# Refining a minibinder against a winged helix-turn-helix regulator

The surface covered by this binder is largely nonpolar: alanines, leucines, a valine and a phenylalanine, with charged side chains at the margins. It comes mainly from helices near the two ends of the target, a winged helix-turn-helix transcriptional regulator from Elioraea, whose sequence here may represent just one domain. All structures and effects on binding described below are computed predictions, not laboratory measurements.

Target sequence: MDVSTLDAQAEAAAALLKSLANPVRLKILCALVEGERSVGALAERAGVRETVVSQHLMRLRAEGLVKNRRVATTVYYAITEGPALGVLEALHEAFCRPEQAPRR

Starting binder, 78 residues: MNSAEYYYEKAREMYEKLKELGYAKQVEKIFKAMLKLVKTIIEEGGIEFDEEVEKAVREEFYEAFYEILKELLEALQS

Modelled complex:
């Protein structure tokens, strides 16, 4: 194992984290932290077209942050279980509810 | 200054601004979660996470952290 393998793993980790620094992707991820959503529901929530949401979802899926499943003709997206969830939950608290205190 | 030092300084600058806005707790939670994620990814690749590995990833980590904090600050000021 050489230095280039370590650099590749470091770069993969950083690329995953940097993918989160996008305002539209953050809105999508905020919605998904709250629960599984269809592409149409995400577009409505994020205030963008479905084609824009789909492009972001493809990137997030390639990064391993989200997964999809089909139910009849509808495709749903959810956050992938794992260590990234903790980051997404922290981002949700900071970005998606900055003016609201938790009621419970 | 090198790239790692540059991003560390930028991230620290953003943290101080966000702390003044009352977001220190949220930023610290993001930092800890990101560090845990990076460690997990590295170890899943079969690499032991030690001081040498930490130094090797420091630049990329602080670059990502800075970019996330910059987006948070911009969202709060818009």
């Amino acid at each position: 194992m050489d230095v280039s393998t370590l650099d590749a793993q470091a770069e993969a980790a950083a690329a995953l984290l940097k993918s989160l620094a996008n305002p539209v992707r953050l809105k999508i991820l905020c919605a998904l932290v709250e629960g599984e959503r269809s592409v149409g529901a995400l577009a409505e929530r994020a205030g963008v077209r479905e084609t824009v949401v789909s492009q972001h979802l493809m990137r997030l899926r390639a990064e391993g942050l989200v997964k999809n499943r089909r139910v009849a003709t509808t495709v749903y997206y959810a956050i992938t279980e794992g260590p990234a969830l903790g980051v997404l939950e922290a981002l949700h608290e900071a970005f998606c509810r900055p003016e609201q205190a938790p009621r419970r | 200054m090198n790239s790692a030092e540059y991003y560390y300084e930028k991230a620290r600058e953003m943290y101080e601004k966000l702390k003044e806005l009352g977001y220190a707790k949220q930023v610290e939670k993001i930092f800890k979660a990101m560090l845990k994620l990076v460690k997990t990814i590295i170890e899943e690749g079969g690499i032991e996470f030690d001081e040498e590995v930490e130094k090797a990833v420091r630049e990329e980590f602080y670059e990502a952290f800075y970019e996330i904090l910059k987006e948070l600050l911009e969202a709060l000021q818009s």

The binder meets the target through its second and third helices and the loop between them. Each mutant is built on, and compared with, the reference, meaning the best design so far. Mutations are always in the binder, and target residues are labelled as such.

## Contacts with the target's C-terminal region

The first mutant is K29→V, which replaces a helix 2 lysine that forms a salt bridge with target E93. The modelled interaction gets weaker. Valine only grazes target A90, and since it has neither charge nor reach, the lost salt bridge is the likely cause.

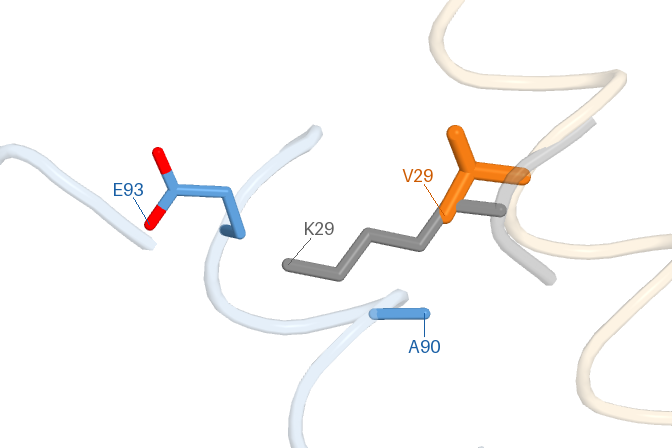
K29→V beside target A90 and E93, with the old side chain in gray, the new one in orange and target residues in blue. These views use one predicted model apiece and draw its polar contacts as dashes; a bond that most other predictions lack is treated as absent in the text.

In A33→M/V57→E/L72→Y, the original residues all make nonpolar contacts: A33 with target V87, V57 with target A10, and L72 with target A94 and F95. The combination is predicted to be severely damaging, and no reliable binding pose emerges. Crowding at 33 or 72 and a poorly solvated charge at 57 are all plausible, but cannot be told apart.

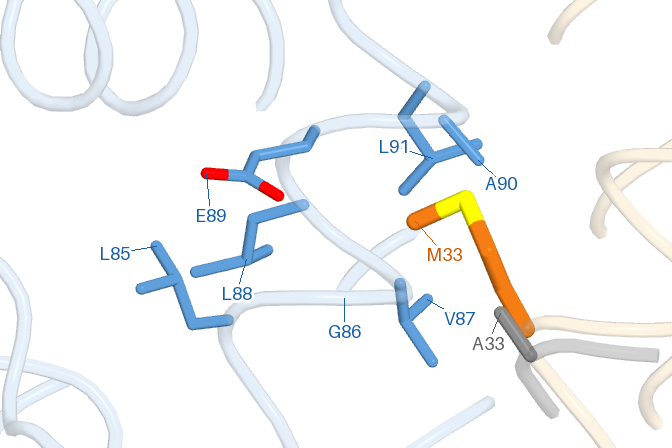
A33→M, laid onto the reference pose, near target G86, V87 and A90.

Next comes Q26→H/T40→S/E60→Y. Q26 rests against target A94 and T40 against target P83, while E60, on helix 3, touches target A14. The modelled interaction gets stronger, and this mutant becomes the reference. H26 adds target E93 and P102, S40 stays on target P83, and Y60 covers target A10 as well as A14, although contacts with target L16 and L6 are lost elsewhere. An aromatic ring probably suits those alanines better than a carboxylate does, but this mutant cannot apportion the credit.

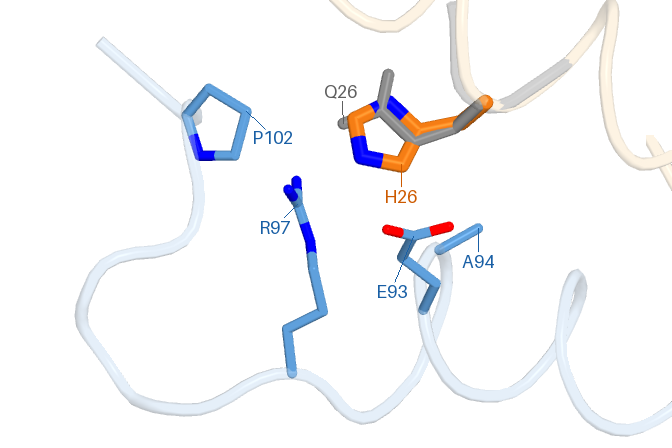
Q26→H with target E93, A94, R97 and P102.

## The middle of helix 2 and the flanking contacts

L37→V/E44→D/L72→I alters L37, which lies against target P83, A84 and V87; E44, which has no lasting partner; and L72, on target A94 and F95. Together the mutations are predicted to be damaging. V37 trades target V87 for L17, and I72 trades target A94 for L91. Both new side chains branch at the β-carbon, which may fit these sites less well and is less favorable in a helix.

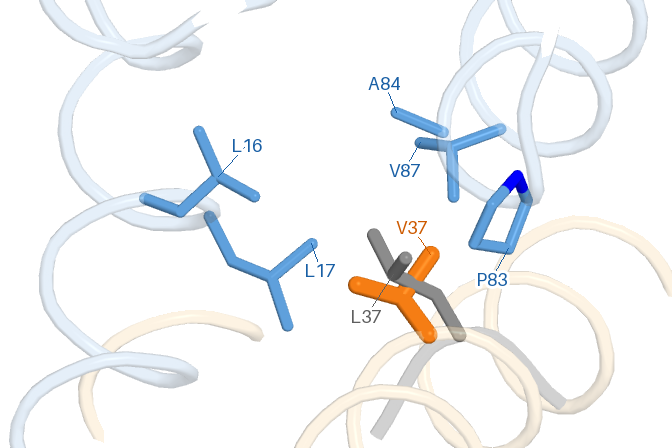
L37→V among target L16, L17, P83, A84 and V87.

The mutant I47→F/E67→D/L72→R spans the interface. I47, in the loop, sits on target T5, L6 and Q9; E67 lies against target K18; and L72 is again on target A94 and F95. The modelled interaction becomes far weaker, with no dependable pose to inspect. Placing a charged arginine on a nonpolar patch is one likely cost, though the other mutations may contribute.

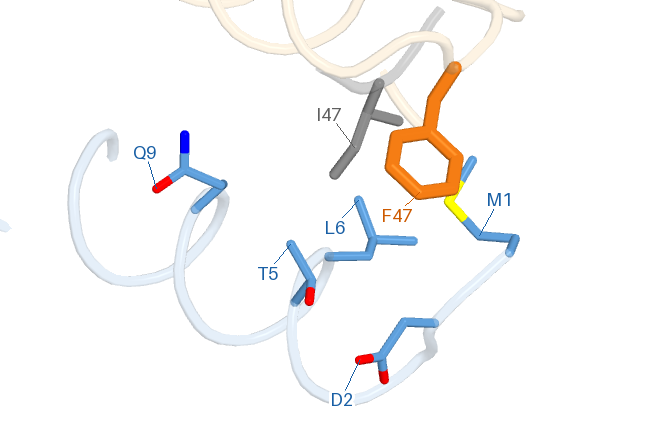
I47→F, superimposed on the reference pose, near target M1, T5, L6 and Q9.

With H26→M/I68→D/E71→P, the residues replaced are H26, touching target E93, A94 and P102; I68, touching target A21; and E71, touching target A21 and F95. The prediction is of heavy damage, and the binder cannot be placed with confidence. Proline interrupts helical hydrogen bonding and aspartate puts charge into a nonpolar contact, so the result says little about methionine at 26.

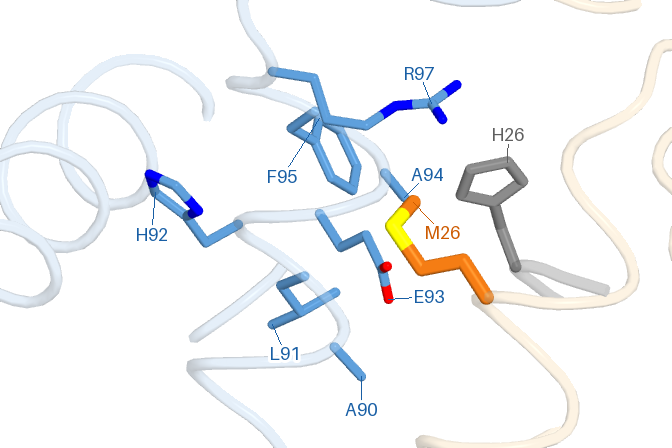
H26→M, laid onto the reference pose, near target E93, A94 and R97.

L37→Y changes only the leucine lying on target P83, A84 and V87. It is predicted to be advantageous and is carried into the reference. Tyrosine keeps those partners and also reaches target A13, L16 and L17, so it spans the target's N-terminal helix and C-terminal region. Neighboring contacts shift, with binder S40 leaving target P83, but the gain belongs to this one mutation, probably because the ring fills space that leucine leaves open.

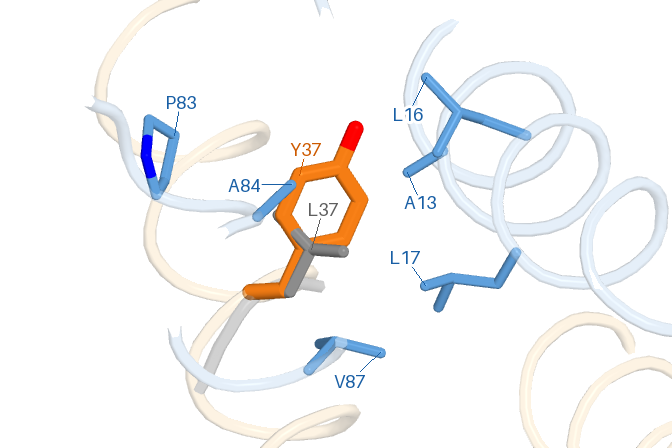
L37→Y with target A13, L16, L17, P83, A84 and V87.

## Helix 3 and its neighbors on helix 2

Another single mutation, L72→W, puts a large aromatic where leucine meets target A94 and F95. Here the modelled interaction gets much weaker. Tryptophan touches the same residues, while binder E71 loses target F95 and binder I47 loses target M1. The contacts alone do not explain so large a drop; the bulky ring may disturb how the binder seats.

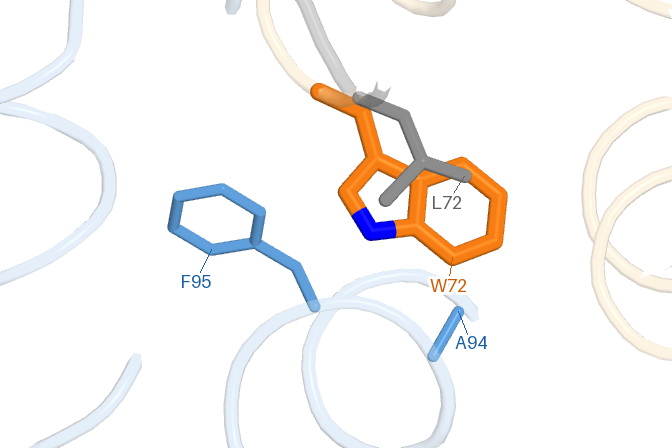
L72→W against target A94 and F95.

In V38→M/E51→K/E63→S, V38 only brushes target A13 and L17, E51 makes no regular contact, and E63 forms a salt bridge with target K18. The modelled interaction strengthens, so all three mutations join the reference. M38 settles on target A14, S63 hydrogen-bonds to target K18, and K51 still has no steady partner. Binder V57 and I68 gain target L6 and L17, respectively, while binder I42 loses target Q9 and A10. Methionine's longer reach may close a gap, though its effect is not isolated. Evidently the salt bridge to target K18 can be given up in this combination.

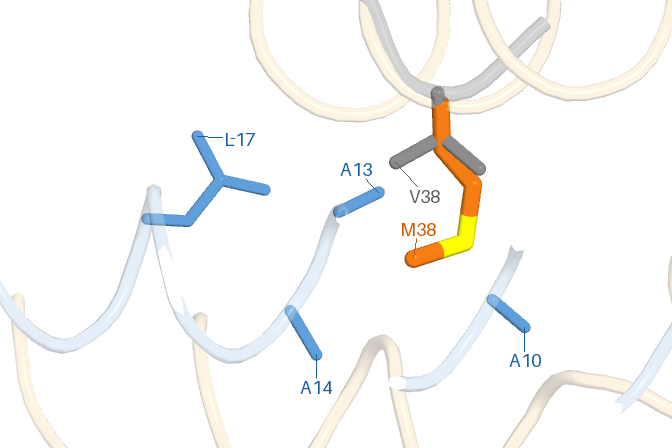
V38→M facing target A10, A13, A14 and L17.

I30→V/A33→L/E71→A acts on I30, which covers target A90 and L91; A33, on target V87; and E71, on target A21 and F95. This set is predicted to be highly damaging. V30 keeps its partners, L33 adds target G86, and A71 exchanges target F95 for N22. Binder Y37 also loses target V87, and binder L72 and A75 lose target A94 and F95, respectively. A larger residue at 33 may wedge the surfaces apart, and shortening 71 may compound this.

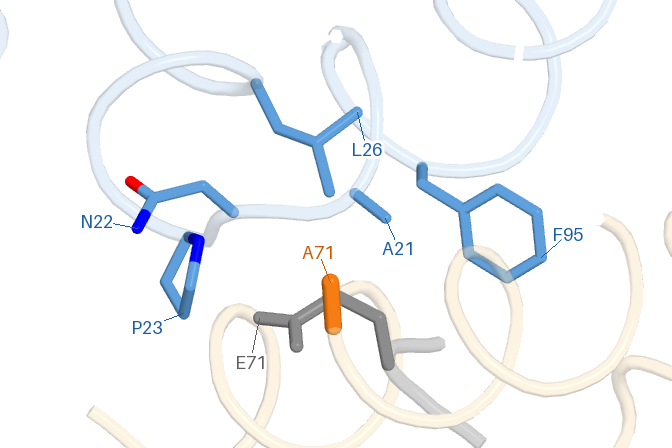
E71→A near target A21, N22, P23 and F95.

H26→Y/A33→I/E71→V revisits two of those sites, along with H26, which in the current reference touches target A94. The modelled interaction weakens sharply. Y26 adds target E93, I33 adds target G86, and V71 swaps target F95 for P23. Like the previous mutant, this one enlarges 33 and loses the contact between 71 and target F95. Either could be responsible, since neither is tested alone.

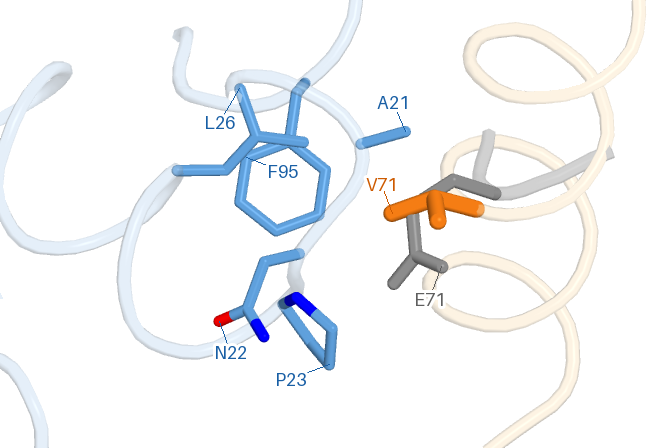
E71→V near target A21, N22, P23 and F95.

## The loop and the target's N-terminus

Before the mutations K25→R/I30→V/I47→K, K25 lies against target R104, I30 against target A90 and L91, and I47 against target M1, T5 and L6. A much weaker interaction is predicted afterwards. R25 has no steady contact, V30 retains its partners, and K47 holds only target M1. Lysine is probably a poor substitute for isoleucine as a cover for target L6, although the other mutations may share the blame.

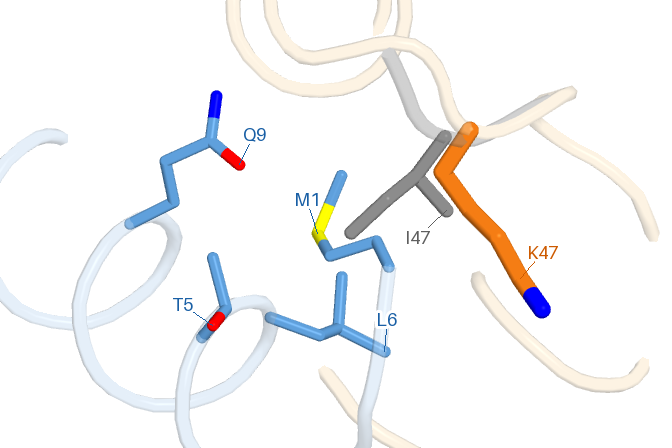
I47→K beside target M1, T5, L6 and Q9.

L21→R/I47→V/L72→V combines a change at L21, a helix 1 residue with no steady target contact, with trimming of I47 (on target M1, T5 and L6) and L72 (on target A94 and F95). The modelled interaction gets weaker. R21 finds no partner, V47 keeps only target M1, and V72 only target F95. The valines seem too short to maintain the packing at either end of the interface.

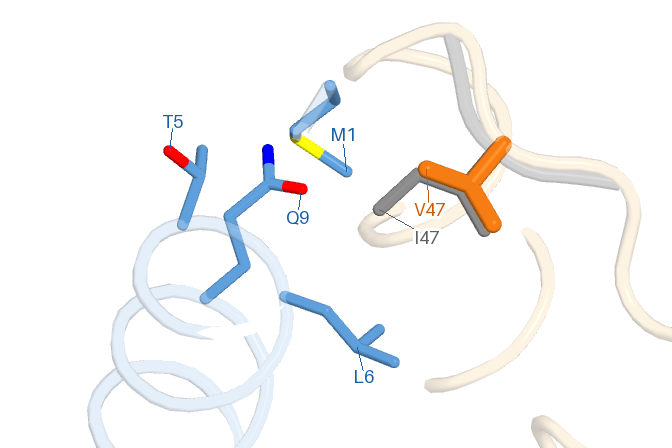
I47→V beside target M1, T5, L6 and Q9.

## The target's N-terminal helix and the rim

L21→R/Y37→N/A64→I pairs the same helix 1 mutation with two central ones. Y37 spans the target from A13, L16 and L17 to P83, A84 and V87, and A64 sits against target A14, L17 and K18. The mutant is predicted to be severely damaging and yields no trustworthy pose. Small, polar asparagine is unlikely to replace the ring's packing, and isoleucine may not fit where alanine does.

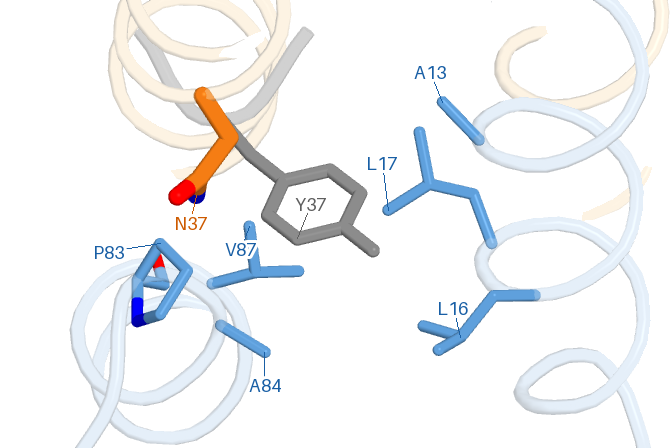
Y37→N, placed on the reference pose, among target A13, L16, L17, P83, A84 and V87.

In H26→A/L35→Y/A75→S, H26 touches target A94, L35 has no consistent partner, and A75 touches target F95. The mutations are predicted to be tolerated, with about the same outcome as the reference, which is kept. A26 and S75 preserve those contacts, and Y35 gains none. The histidine ring therefore seems dispensable, hinting that it was not the main source of the earlier gain.

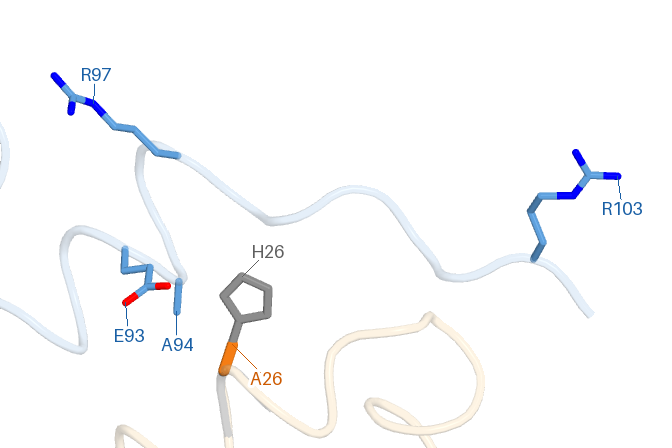
H26→A near target E93, A94, R97 and R103.

Y60→M, made alone, replaces the tyrosine that now lies across target D7, A10 and E11. The modelled interaction gets far weaker. Methionine keeps target A10 and E11 and adds A14, but leaves D7, while binder V57 and A64 lose target A10 and A14, respectively. A flat, rigid ring with a polar tip probably suits this partly acidic surface better than a flexible nonpolar chain. That also supports a role for E60→Y in the earlier improvement.

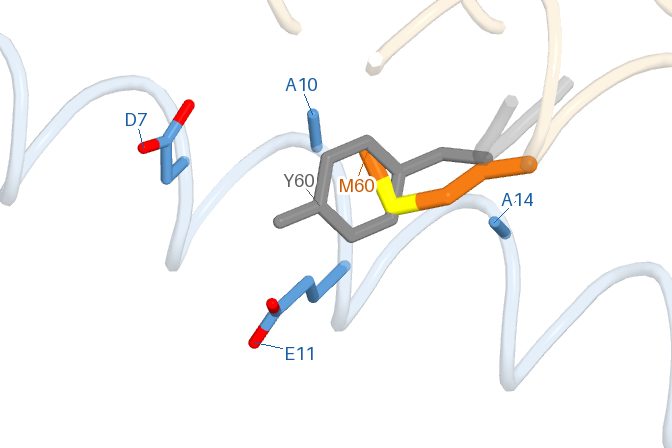
Y60→M over target D7, A10, E11 and A14.

Y23→R/Y37→F/G45→A changes Y23 and G45, which make only glancing contact with target A94 and Q9, respectively, and the central Y37, which bridges the two target regions. The modelled interaction is essentially unchanged, and the reference stays. R23 skims target A94 and P98, A45 rests on target Q9, and F37 retains every partner of the tyrosine. The ring, rather than its hydroxyl, appears to be what matters at 37.

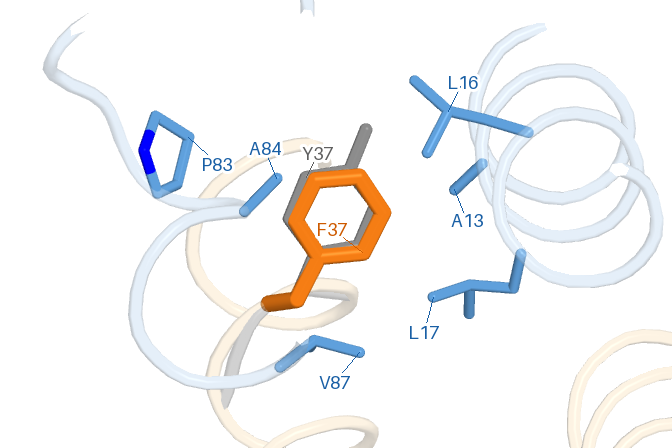
Y37→F with target A13, L16, L17, P83, A84 and V87.

## What this target wants from a binder

The best design overall carries Q26→H/L37→Y/V38→M/T40→S/E51→K/E60→Y/E63→S. Its modelled interaction is far stronger than that of the starting binder, and its interface is predicted with confidence.

Final binder: MNSAEYYYEKAREMYEKLKELGYAKHVEKIFKAMLKYMKSIIEEGGIEFDKEVEKAVREYFYSAFYEILKELLEALQS

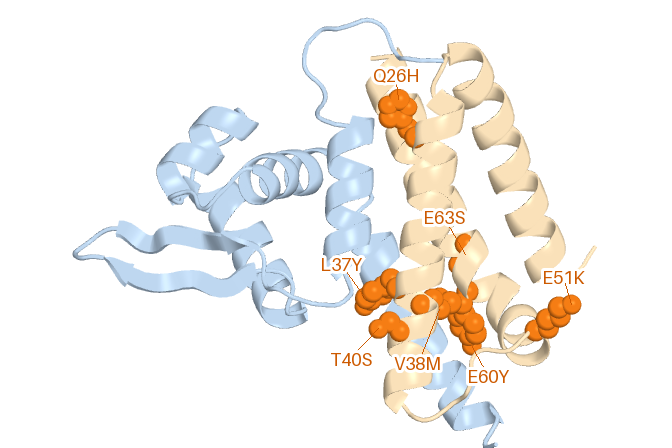
The final complex, with the target in pale blue, the binder in pale orange and side chains that differ from the start as orange spheres.

The clearest lessons come from single mutations. The predictions favor an aromatic ring at binder position 37, bridging target L16 and L17 to P83, A84 and V87: tyrosine improves on leucine, and phenylalanine appears to serve as well. They favor tyrosine over methionine at 60, across target D7, A10 and E11, and lysine over valine at 29, opposite target E93. At 72, on target A94 and F95, leucine is preferred: tryptophan is strongly disfavored, and every other mutant replacing it also fares worse.

Evidence from combined mutations is less direct. It favors isoleucine at 47 against target L6, alanine at the close contacts 33 and 64, and glutamate at 71 beside target A21 and F95. Nonpolar residues at 30, 38, 57 and 68 add to the packing, while 26, 35 and 75 appear more forgiving.

The predictions argue against bulk where an alanine already touches the target, shorter or charged side chains on the nonpolar patches, and proline within helix 3. Size has to suit each site, since an aromatic ring that is predicted to help at 37 does not imply that one will help at 72.